What part of the target does the binder cover? It covers a patch built from neighboring helices, a short loop and the edge of a strand. Greasy and aromatic side chains make up its middle, with polar and charged groups around them. The target is Binding partner of ACD11 1, from Mesangiospermae, and the sequence shown may be one domain of it. The binder is a 76-residue minibinder. No laboratory measurements are used here: the structures and the effects on binding are all computational predictions.

Target sequence: MSVTTVKVSNVSLSAPEQHVEGYFSFSGEIEYVEMRSGDESSKIAYVTFKDSQGADNALLLSDAKIDGQSVVIAAATDYQLPPAASDPQESAGGSRSALQKVFSKRLQRKQEILA

Starting binder sequence: SEEEDEKKKKELEREIKIAKRLIEEGEESSIRLFKRIRRIMRKFRELAKKFSKEELKDIKDMINEVFNLFLEFISQ

Structure prediction before any mutation:
């Protein structure tokens, strides 16, 4: 049974998608992140990795905290990636994918301010 | 050997503490910090093959702390 998606419950309402993506980028290369409503005080993230090793690594981090709030990480065996997110084209597929892109943009912006 | 595995566990703890200090000091580039943290995660995976979850709980907690410090760092 090869799971590539984890369900992350109890995500802080104040935590942006980028923090969820950044947190899980350390586990593996991410294919897609989908944010959904949770209860009144939390939201849910479905994090799909390019392979099952990323999902397995994320599950090693049970009891994780994102933005100071403990989250629940579980395998999402019934999750289906939306067709538009399942790009049949080659992704460049680097382990530096989504976090590196967001991170480089923020660093570039800071450097432009200092100029 | 078990003695070598214990050395690797202690070495990883040291690497995590170094990453934490580098984030707090703000002198190392974000890309280098990301690569350092990914290396930490890779080494943690290798330890997880040899140590139980209970034996690695403190390291896991330290890794989570570093993850959150890094996220705060890139948000500023």
């Amino acid at each position: 049974m090869s799971v590539t998606t984890v369900k992350v419950s109890n995500v802080s309402l104040s935590a942006p998608e980028q923090h969820v993506e950044g947190y899980f980028s350390f586990s593996g290369e991410i294919e897609y992140v989908e944010m959904r409503s949770g209860d009144e005080s939390s939201k849910i993230a479905y994090v799909t990795f390019k392979d099952s090793q990323g999902a397995d690594n994320a599950l090693l981090l049970s009891d994780a905290k994102i933005d100071g709030q403990s989250v629940v990480i579980a395998a999402a065996t019934d999750y289906q990636l939306p067709p538009a997110a399942s790009d049949p084209q080659e992704s460049a597929g680097g382990s530096r994918s989504a976090l590196q892109k967001v991170f480089s943009k923020r660093l570039q912006r800071k450097q432009e301010i200092l100029a | 050997s078990e003695e070598e595995d214990e050395k690797k566990k202690k070495e990883l703890e040291r690497e995590i503490k170094i990453a934490k200090r580098l984030i707090e000091e703000g002198e190392e580039s974000s890309i280098r910090l990301f690569k350092r943290i990914r290396r930490i995660m890779r080494k943690f995976r290798e330890l997880a093959k040899k140590f139980s979850k209970e034996e690695l709980k403190d390291i896991k907690d330290m890794i989570n702390e570093v993850f959150n410090l890094f996220l705060e760092f890139i948000s500023q």

How does the starting design sit on this patch? Its second and third helices do the work. From helix 2, the binder's Phe34, Ile37 and Arg38 meet target Phe26, while Met41, Phe44, Arg45 and Ala48 run along target Asn57, Leu60 and Leu61. From helix 3, the binder's Lys60, Asn64, Phe67, Asn68, Phe70, Leu71 and Ile74 reach from target Ser62, Asp63 and Lys65, past Tyr23 and Phe26, to Phe103 and Arg106. This design is the first baseline, and each trial changes the baseline of the moment.

What happens when the binder's Asn64, in helix 3 beside target Tyr23 and Ala64, is changed by the mutation Asn64Arg? Predicted binding is weaker, so the baseline stays as it is. Asn64 hydrogen-bonds to Tyr23 and rests against Ala64. Arg64 gives up both contacts and turns to target Asp63, forming a salt bridge and a hydrogen bond to its backbone. The opposite charges suit each other, but the long side chain probably does not make up for leaving Tyr23.

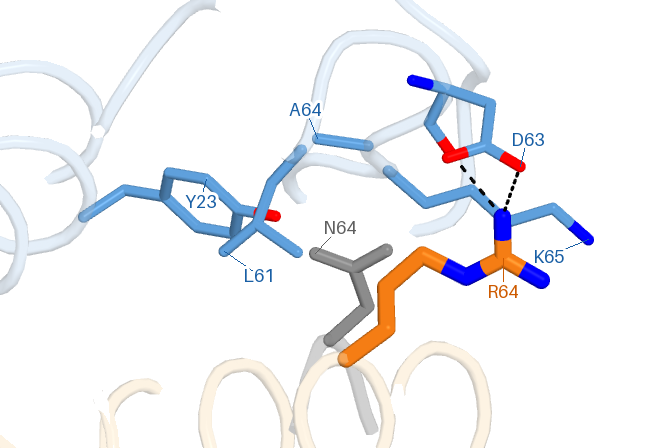
Close-up of Asn64Arg, with the old side chain in gray, the new one in orange and target residues Tyr23, Leu61, Asp63, Ala64 and Lys65 in blue. The close-ups each come from a single predicted structure, whose polar contacts are dashed; some don't hold up in repeat predictions, and the text doesn't count them.

What does an aromatic ring do at position 45 of helix 2, where the binder's Arg45 lies against target Asn57? The mutation is Arg45Tyr. Predicted binding is essentially unchanged, and the baseline is kept. Tyr45 touches target Ser27, Asn57 and Leu60 and hydrogen-bonds to Ser27. The modelled pose also shifts: the binder's Asn64 gains hydrogen bonds to the backbone of Asp63 and Lys65, while Arg38 loses Phe26 and Met41 loses Asn57 and Leu61. Gains and losses may roughly cancel.

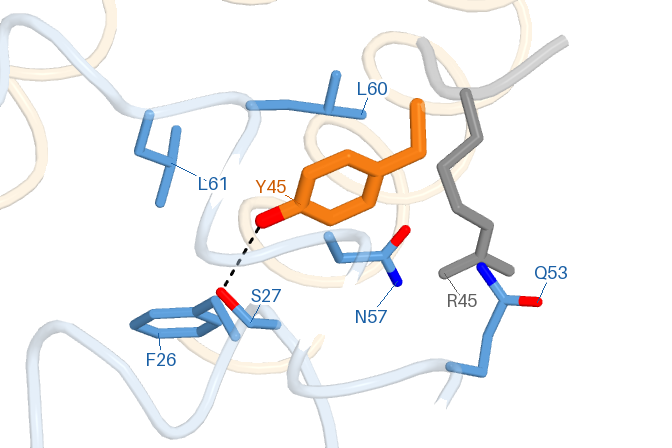
Close-up of Arg45Tyr with target residues Phe26, Ser27, Gln53, Asn57, Leu60 and Leu61.

Does the binder's Leu71, in helix 3 against target Gly22 and Tyr23, have room to become larger, as in the mutation Leu71Phe? The variant ranks worse, and Leu71 remains in the baseline. Phe71 keeps both neighbors and adds target Phe26, yet the binder's Asn68 loses its hydrogen bond to the backbone of Lys65. The extra bulk possibly disturbs this stretch of the helix, so one more greasy contact is no guarantee of a better prediction.

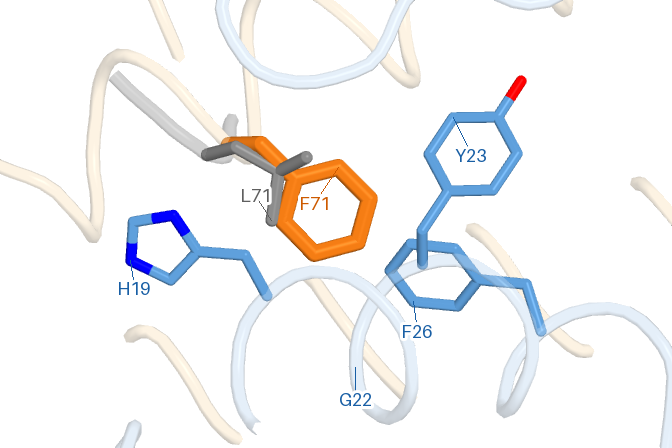
Close-up of Leu71Phe with target residues His19, Gly22, Tyr23 and Phe26.

What comes of the mutation Gln76Tyr at the binder's C-terminal end, where Gln76 only grazes target Lys110? Computed binding stays about the same, and the baseline does not change. Tyr76 makes slight contact with Arg106 as well as Lys110, but neither contact is substantial. The likely reason is that this end lies at the margin of the interface, where even a large aromatic side chain finds little to hold.

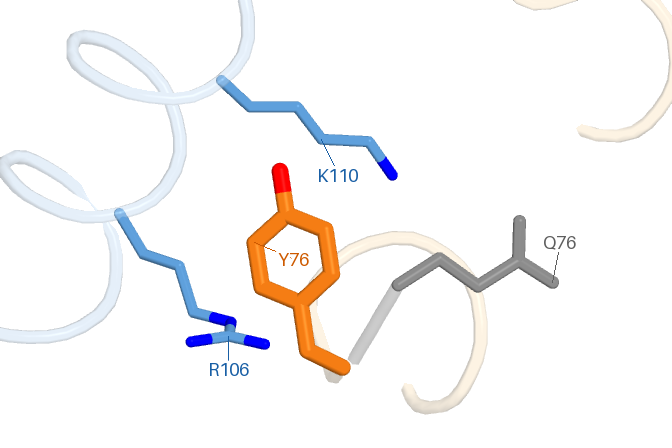
Close-up of Gln76Tyr with target residues Arg106 and Lys110.

Can a polar side chain stand in for the binder's Met41, in helix 2 against target Asn57 and Leu61? The mutation is Met41Gln. It is predicted to weaken binding by a large margin, so Met41 stays. The model gives no trustworthy placement for the variant, which means its new contacts cannot be read. What is known is the old role: a flexible, greasy side chain lying partly on Leu61. Glutamine is similar in length but polar, which probably suits that surface less well.

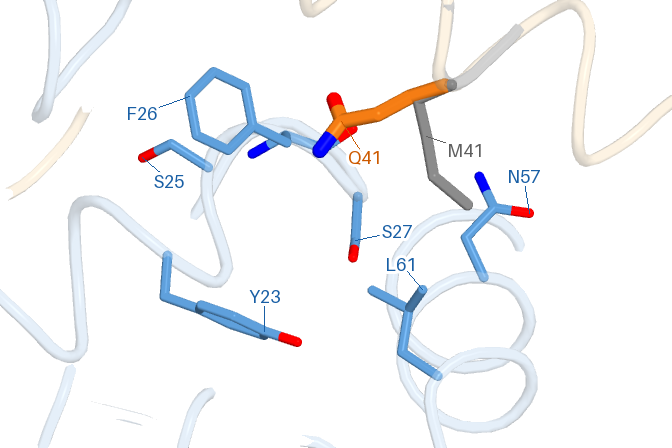
Close-up of Met41Gln, laid onto the pose of the earlier design, with target residues Tyr23, Ser25, Phe26, Ser27, Asn57 and Leu61.

What if the small Ala48 of the binder, near the end of helix 2 and touching target Leu60, is replaced through the mutation Ala48Phe? Predicted binding is unchanged, and the baseline keeps alanine. Both side chains touch Leu60 and no other target residue. Phenylalanine is far larger and still nonpolar, but its added surface seems to find no new partner here.

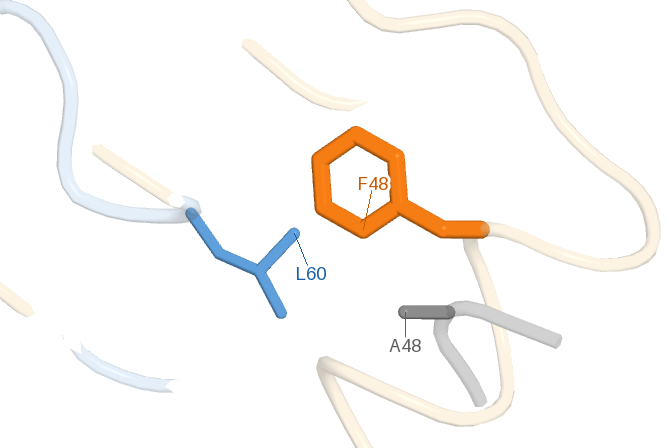
Close-up of Ala48Phe with target residue Leu60.

How much depends on which positive side chain sits at position 38 of helix 2, where the binder's Arg38 lies against target Phe26 and hydrogen-bonds to the backbone of Ser25? The mutation is Arg38Lys. The computed result is level with the baseline, which goes on unaltered. Lys38 keeps the contact with Phe26 but loses the hydrogen bond to Ser25, while the binder's Arg45 gains one to Asn57. Lysine keeps the positive charge, and that may be enough at this spot.

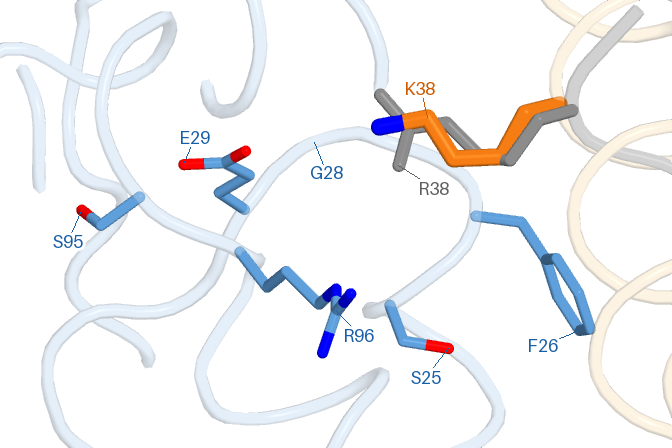
Close-up of Arg38Lys with target residues Ser25, Phe26, Gly28, Glu29, Ser95 and Arg96.

What does the mutation Ile31Gln do early in helix 2, where the binder's Ile31 has no lasting contact with the target? Predicted binding holds steady, and Ile31 is retained. Gln31 makes only a passing contact with target Gln111. Swapping a greasy side chain for a polar one probably matters little where neither has a firm partner across the interface.

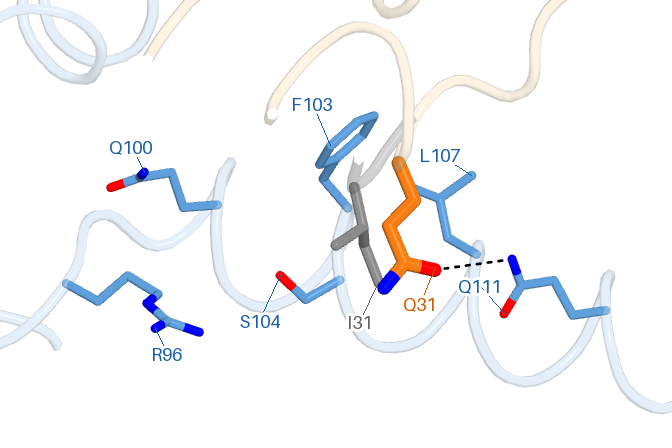
Close-up of Ile31Gln with target residues Arg96, Gln100, Phe103, Ser104, Leu107 and Gln111.

Can the binder's Phe67, in the middle of helix 3 and in contact with target Tyr23, Phe26 and Leu61, give way to the largest aromatic side chain? The mutation is Phe67Trp. Computed binding goes down sharply, and the baseline keeps Phe67. The variant has no reliable modelled pose, so its contacts cannot be described. Tryptophan is also aromatic, but it is bulkier, and this central spot may have no room for it.

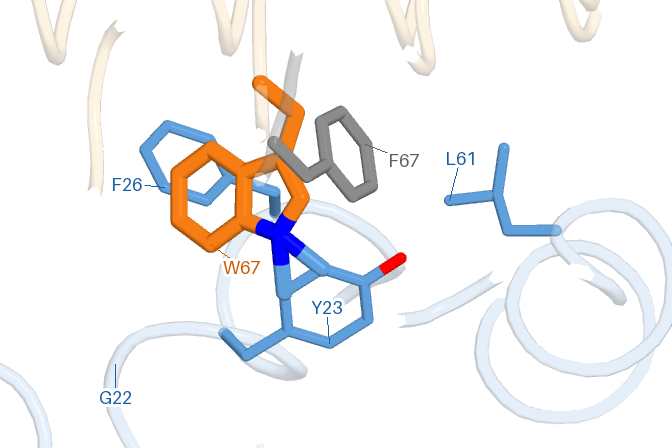
Close-up of Phe67Trp with target residues Gly22, Tyr23, Phe26 and Leu61.

And what of a smaller, branched side chain at the same place, through the mutation Phe67Val? Predicted binding is about equal to the baseline, so phenylalanine stays. Val67 still touches target Tyr23 and Phe26 but no longer reaches Leu61. A compact nonpolar side chain appears to be tolerated, and losing the Leu61 contact carries no visible cost in this trial.

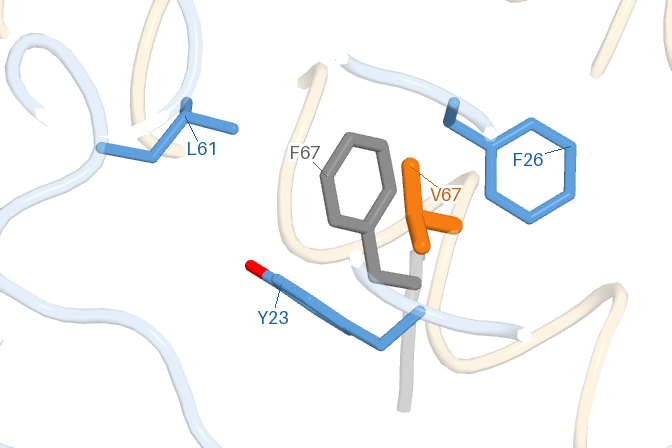
Close-up of Phe67Val with target residues Tyr23, Phe26 and Leu61.

What does a negative charge do at position 71, where the binder's Leu71 lies against target Gly22 and Tyr23? The mutation is Leu71Glu. It is predicted to weaken binding, and the baseline remains. Glu71 forms a salt bridge with target Arg106 but gives up Gly22 and Tyr23, and the binder's Asn68 loses its hydrogen bond to the backbone of Lys65. The new pairing of charges probably fails to repay the lost nonpolar contact.

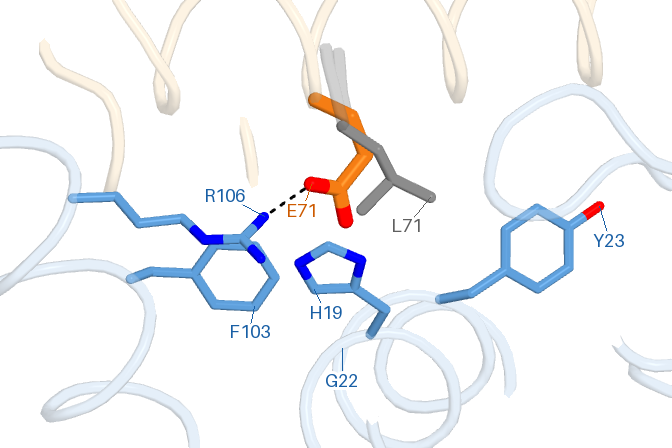
Close-up of Leu71Glu with target residues His19, Gly22, Tyr23, Phe103 and Arg106.

How does leucine compare at position 67, when the mutation Phe67Leu replaces the ring that touches target Tyr23, Phe26 and Leu61? Predicted binding shows no real change, and the baseline still carries Phe67. Leu67 keeps Tyr23 and Phe26 and lets go of Leu61, the same pattern as valine. Greasy character seems to matter more here than having a ring.

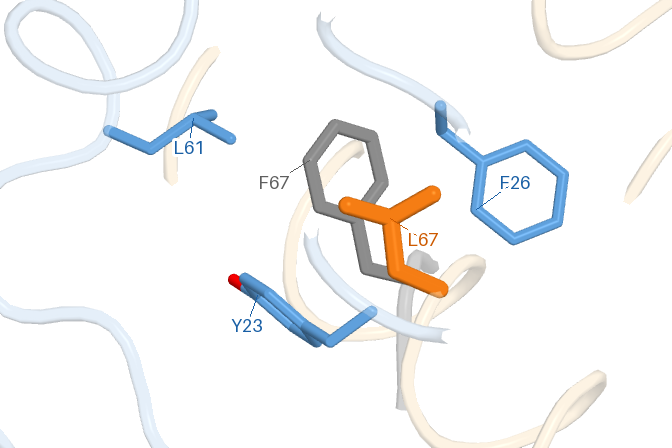
Close-up of Phe67Leu with target residues Tyr23, Phe26 and Leu61.

What if the binder's Asn64, which hydrogen-bonds to target Tyr23 and touches Ala64, takes the mutation Asn64Asp? Predicted binding is greatly improved, and Asp64 is carried forward in the new baseline. Asp64 keeps the hydrogen bond to Tyr23, rests against its side chain and adds a hydrogen bond to the backbone of Lys65. Elsewhere, the binder's Arg45 gains a hydrogen bond to Asn57, while Lys60 loses its salt bridge with Asp63. The negative charge probably suits a site next to positively charged Lys65, though no salt bridge between the two is seen.

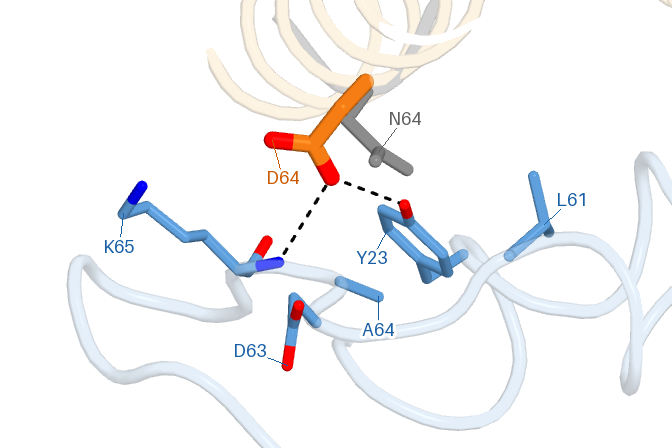
Close-up of Asn64Asp with target residues Tyr23, Leu61, Asp63, Ala64 and Lys65.

With Asp64 in place, what does the mutation Phe67Tyr do in the center of helix 3? The variant ranks far worse, and the baseline keeps Phe67. Tyr67 still touches target Tyr23 and Phe26 but not Leu61. That lost contact is a poor explanation, since valine and leucine lose it too without a predicted penalty. The hydroxyl group, which puts polarity into a greasy spot, is a more likely cause.

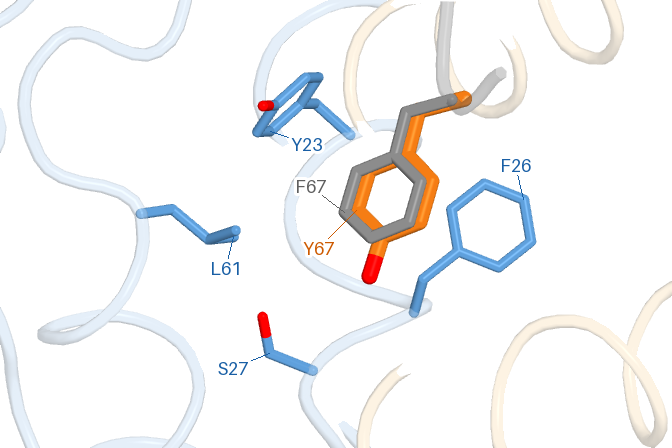
Close-up of Phe67Tyr with target residues Tyr23, Phe26, Ser27 and Leu61.

Can a residue away from the interface matter, such as the binder's Phe51 in the loop after helix 2, when it takes the mutation Phe51Leu? Predicted binding is reduced, and Phe51 stays in the baseline. Neither side chain has a lasting contact with the target, and the one recorded change is a gain: the binder's Ile74 now touches Phe103. The contacts do not explain the drop. An effect inside the binder is possible but not shown.

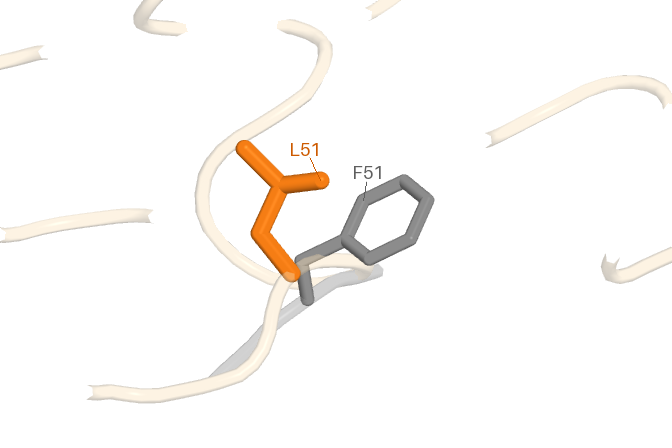
Close-up of Phe51Leu, with no target residue close enough to be drawn.

What about the binder's Ile59, in helix 3 and also without a lasting target contact, under the mutation Ile59Val? Computed binding barely moves, and the baseline is left alone. Val59 has no lasting target contact either, though the backbone of the binder's Phe73 gains a hydrogen bond to target Arg106. Isoleucine and valine are both greasy and close in size, which fits the flat result.

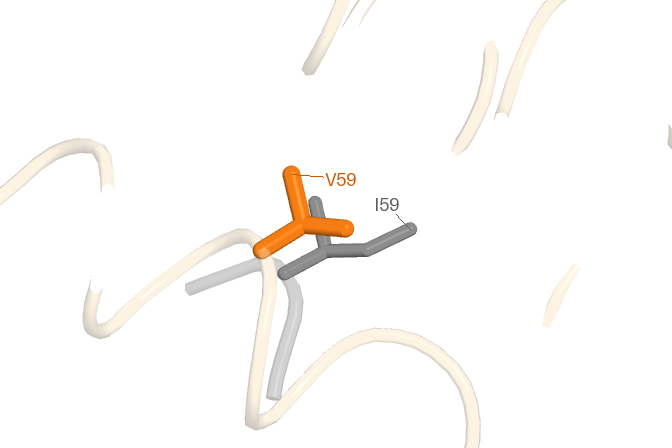
Close-up of Ile59Val, with no target residue close enough to be drawn.

How much side chain is needed at position 44 of helix 2, where the binder's Phe44 lies against target Leu60? The mutation is Phe44Val. Predicted binding is much weaker, so Phe44 stays. Val44 only brushes Leu60, and the binder's Met41 and Ala48 lose their contacts with that same leucine. Lys60 also leaves Leu61, though it gains a hydrogen bond to the backbone of Leu60. Valine is probably too small to cover Leu60 as phenylalanine does.

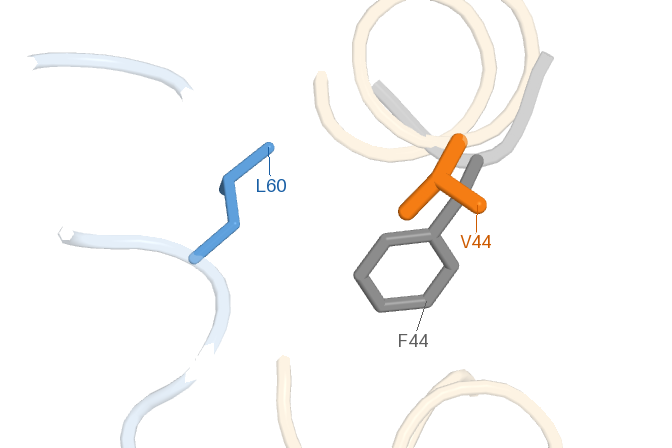
Close-up of Phe44Val with target residue Leu60.

What difference does the shape of a greasy side chain make at position 37 of helix 2, where the binder's Ile37 meets target Phe26? The mutation is Ile37Leu. Predicted binding is stronger, and Leu37 joins Asp64 in the baseline. Leu37 touches Phe26 just as Ile37 does. Nearby, the binder's Arg38 gains a hydrogen bond to the backbone of Ser25, while Arg45 loses one to Asn57. Both side chains are nonpolar and of equal size, so the contacts do not clearly explain the gain.

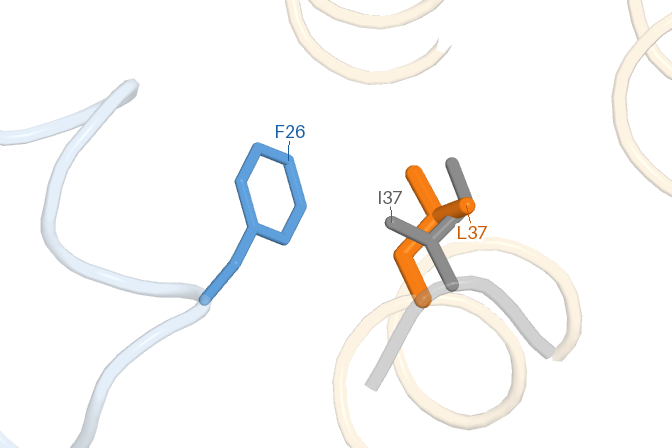
Close-up of Ile37Leu with target residue Phe26.

Which design comes out best overall? It is the one carrying Ile37Leu + Asn64Asp, and it ranks far better than the starting design. In its confidently modelled interface, the binder's Asp64 holds Tyr23 and the backbone of Lys65, Met41 touches Phe26, Asn57, Leu60 and Leu61, and Arg45 forms a salt bridge with target Asp56.

Final binder sequence: SEEEDEKKKKELEREIKIAKRLIEEGEESSIRLFKRLRRIMRKFRELAKKFSKEELKDIKDMIDEVFNLFLEFISQ

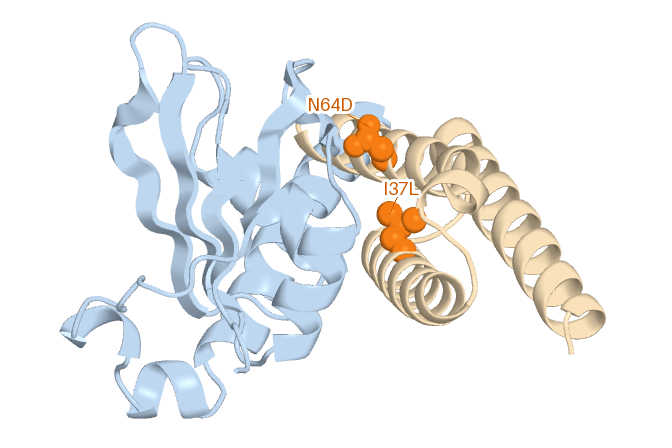
The whole final complex, with the target in pale blue, the binder in pale orange and the side chains that differ from the start as orange spheres.

What, then, does this target want from a binder? The predictions favor greasy side chains over the target's Tyr23, Phe26, Leu60 and Leu61, with well-chosen polar groups at the rim. At position 64, a short acidic side chain is favored: aspartate beats asparagine, while long, positive arginine does worse despite its salt bridge. At position 67, the side chain should be nonpolar and no larger than phenylalanine; valine and leucine are tolerated, but tyrosine and tryptophan are heavily penalized. Position 71 favors leucine over both bulkier phenylalanine and charged glutamate. Position 44 needs the breadth of phenylalanine over Leu60, and position 41 favors methionine over polar glutamine. At position 37, leucine is preferred to isoleucine, for reasons the contacts leave open.

Other positions are more forgiving. Arginine and lysine serve equally well at 38, and the single swaps tried at 31, 45, 48, 59 and 76 make little predicted difference. Position 51 is a caution, since a residue without a lasting target contact can still matter. The pitfalls to avoid are polar groups in the greasy center, too much bulk at 67 or 71, too little at 44, and the assumption that a new salt bridge or an extra contact must improve binding.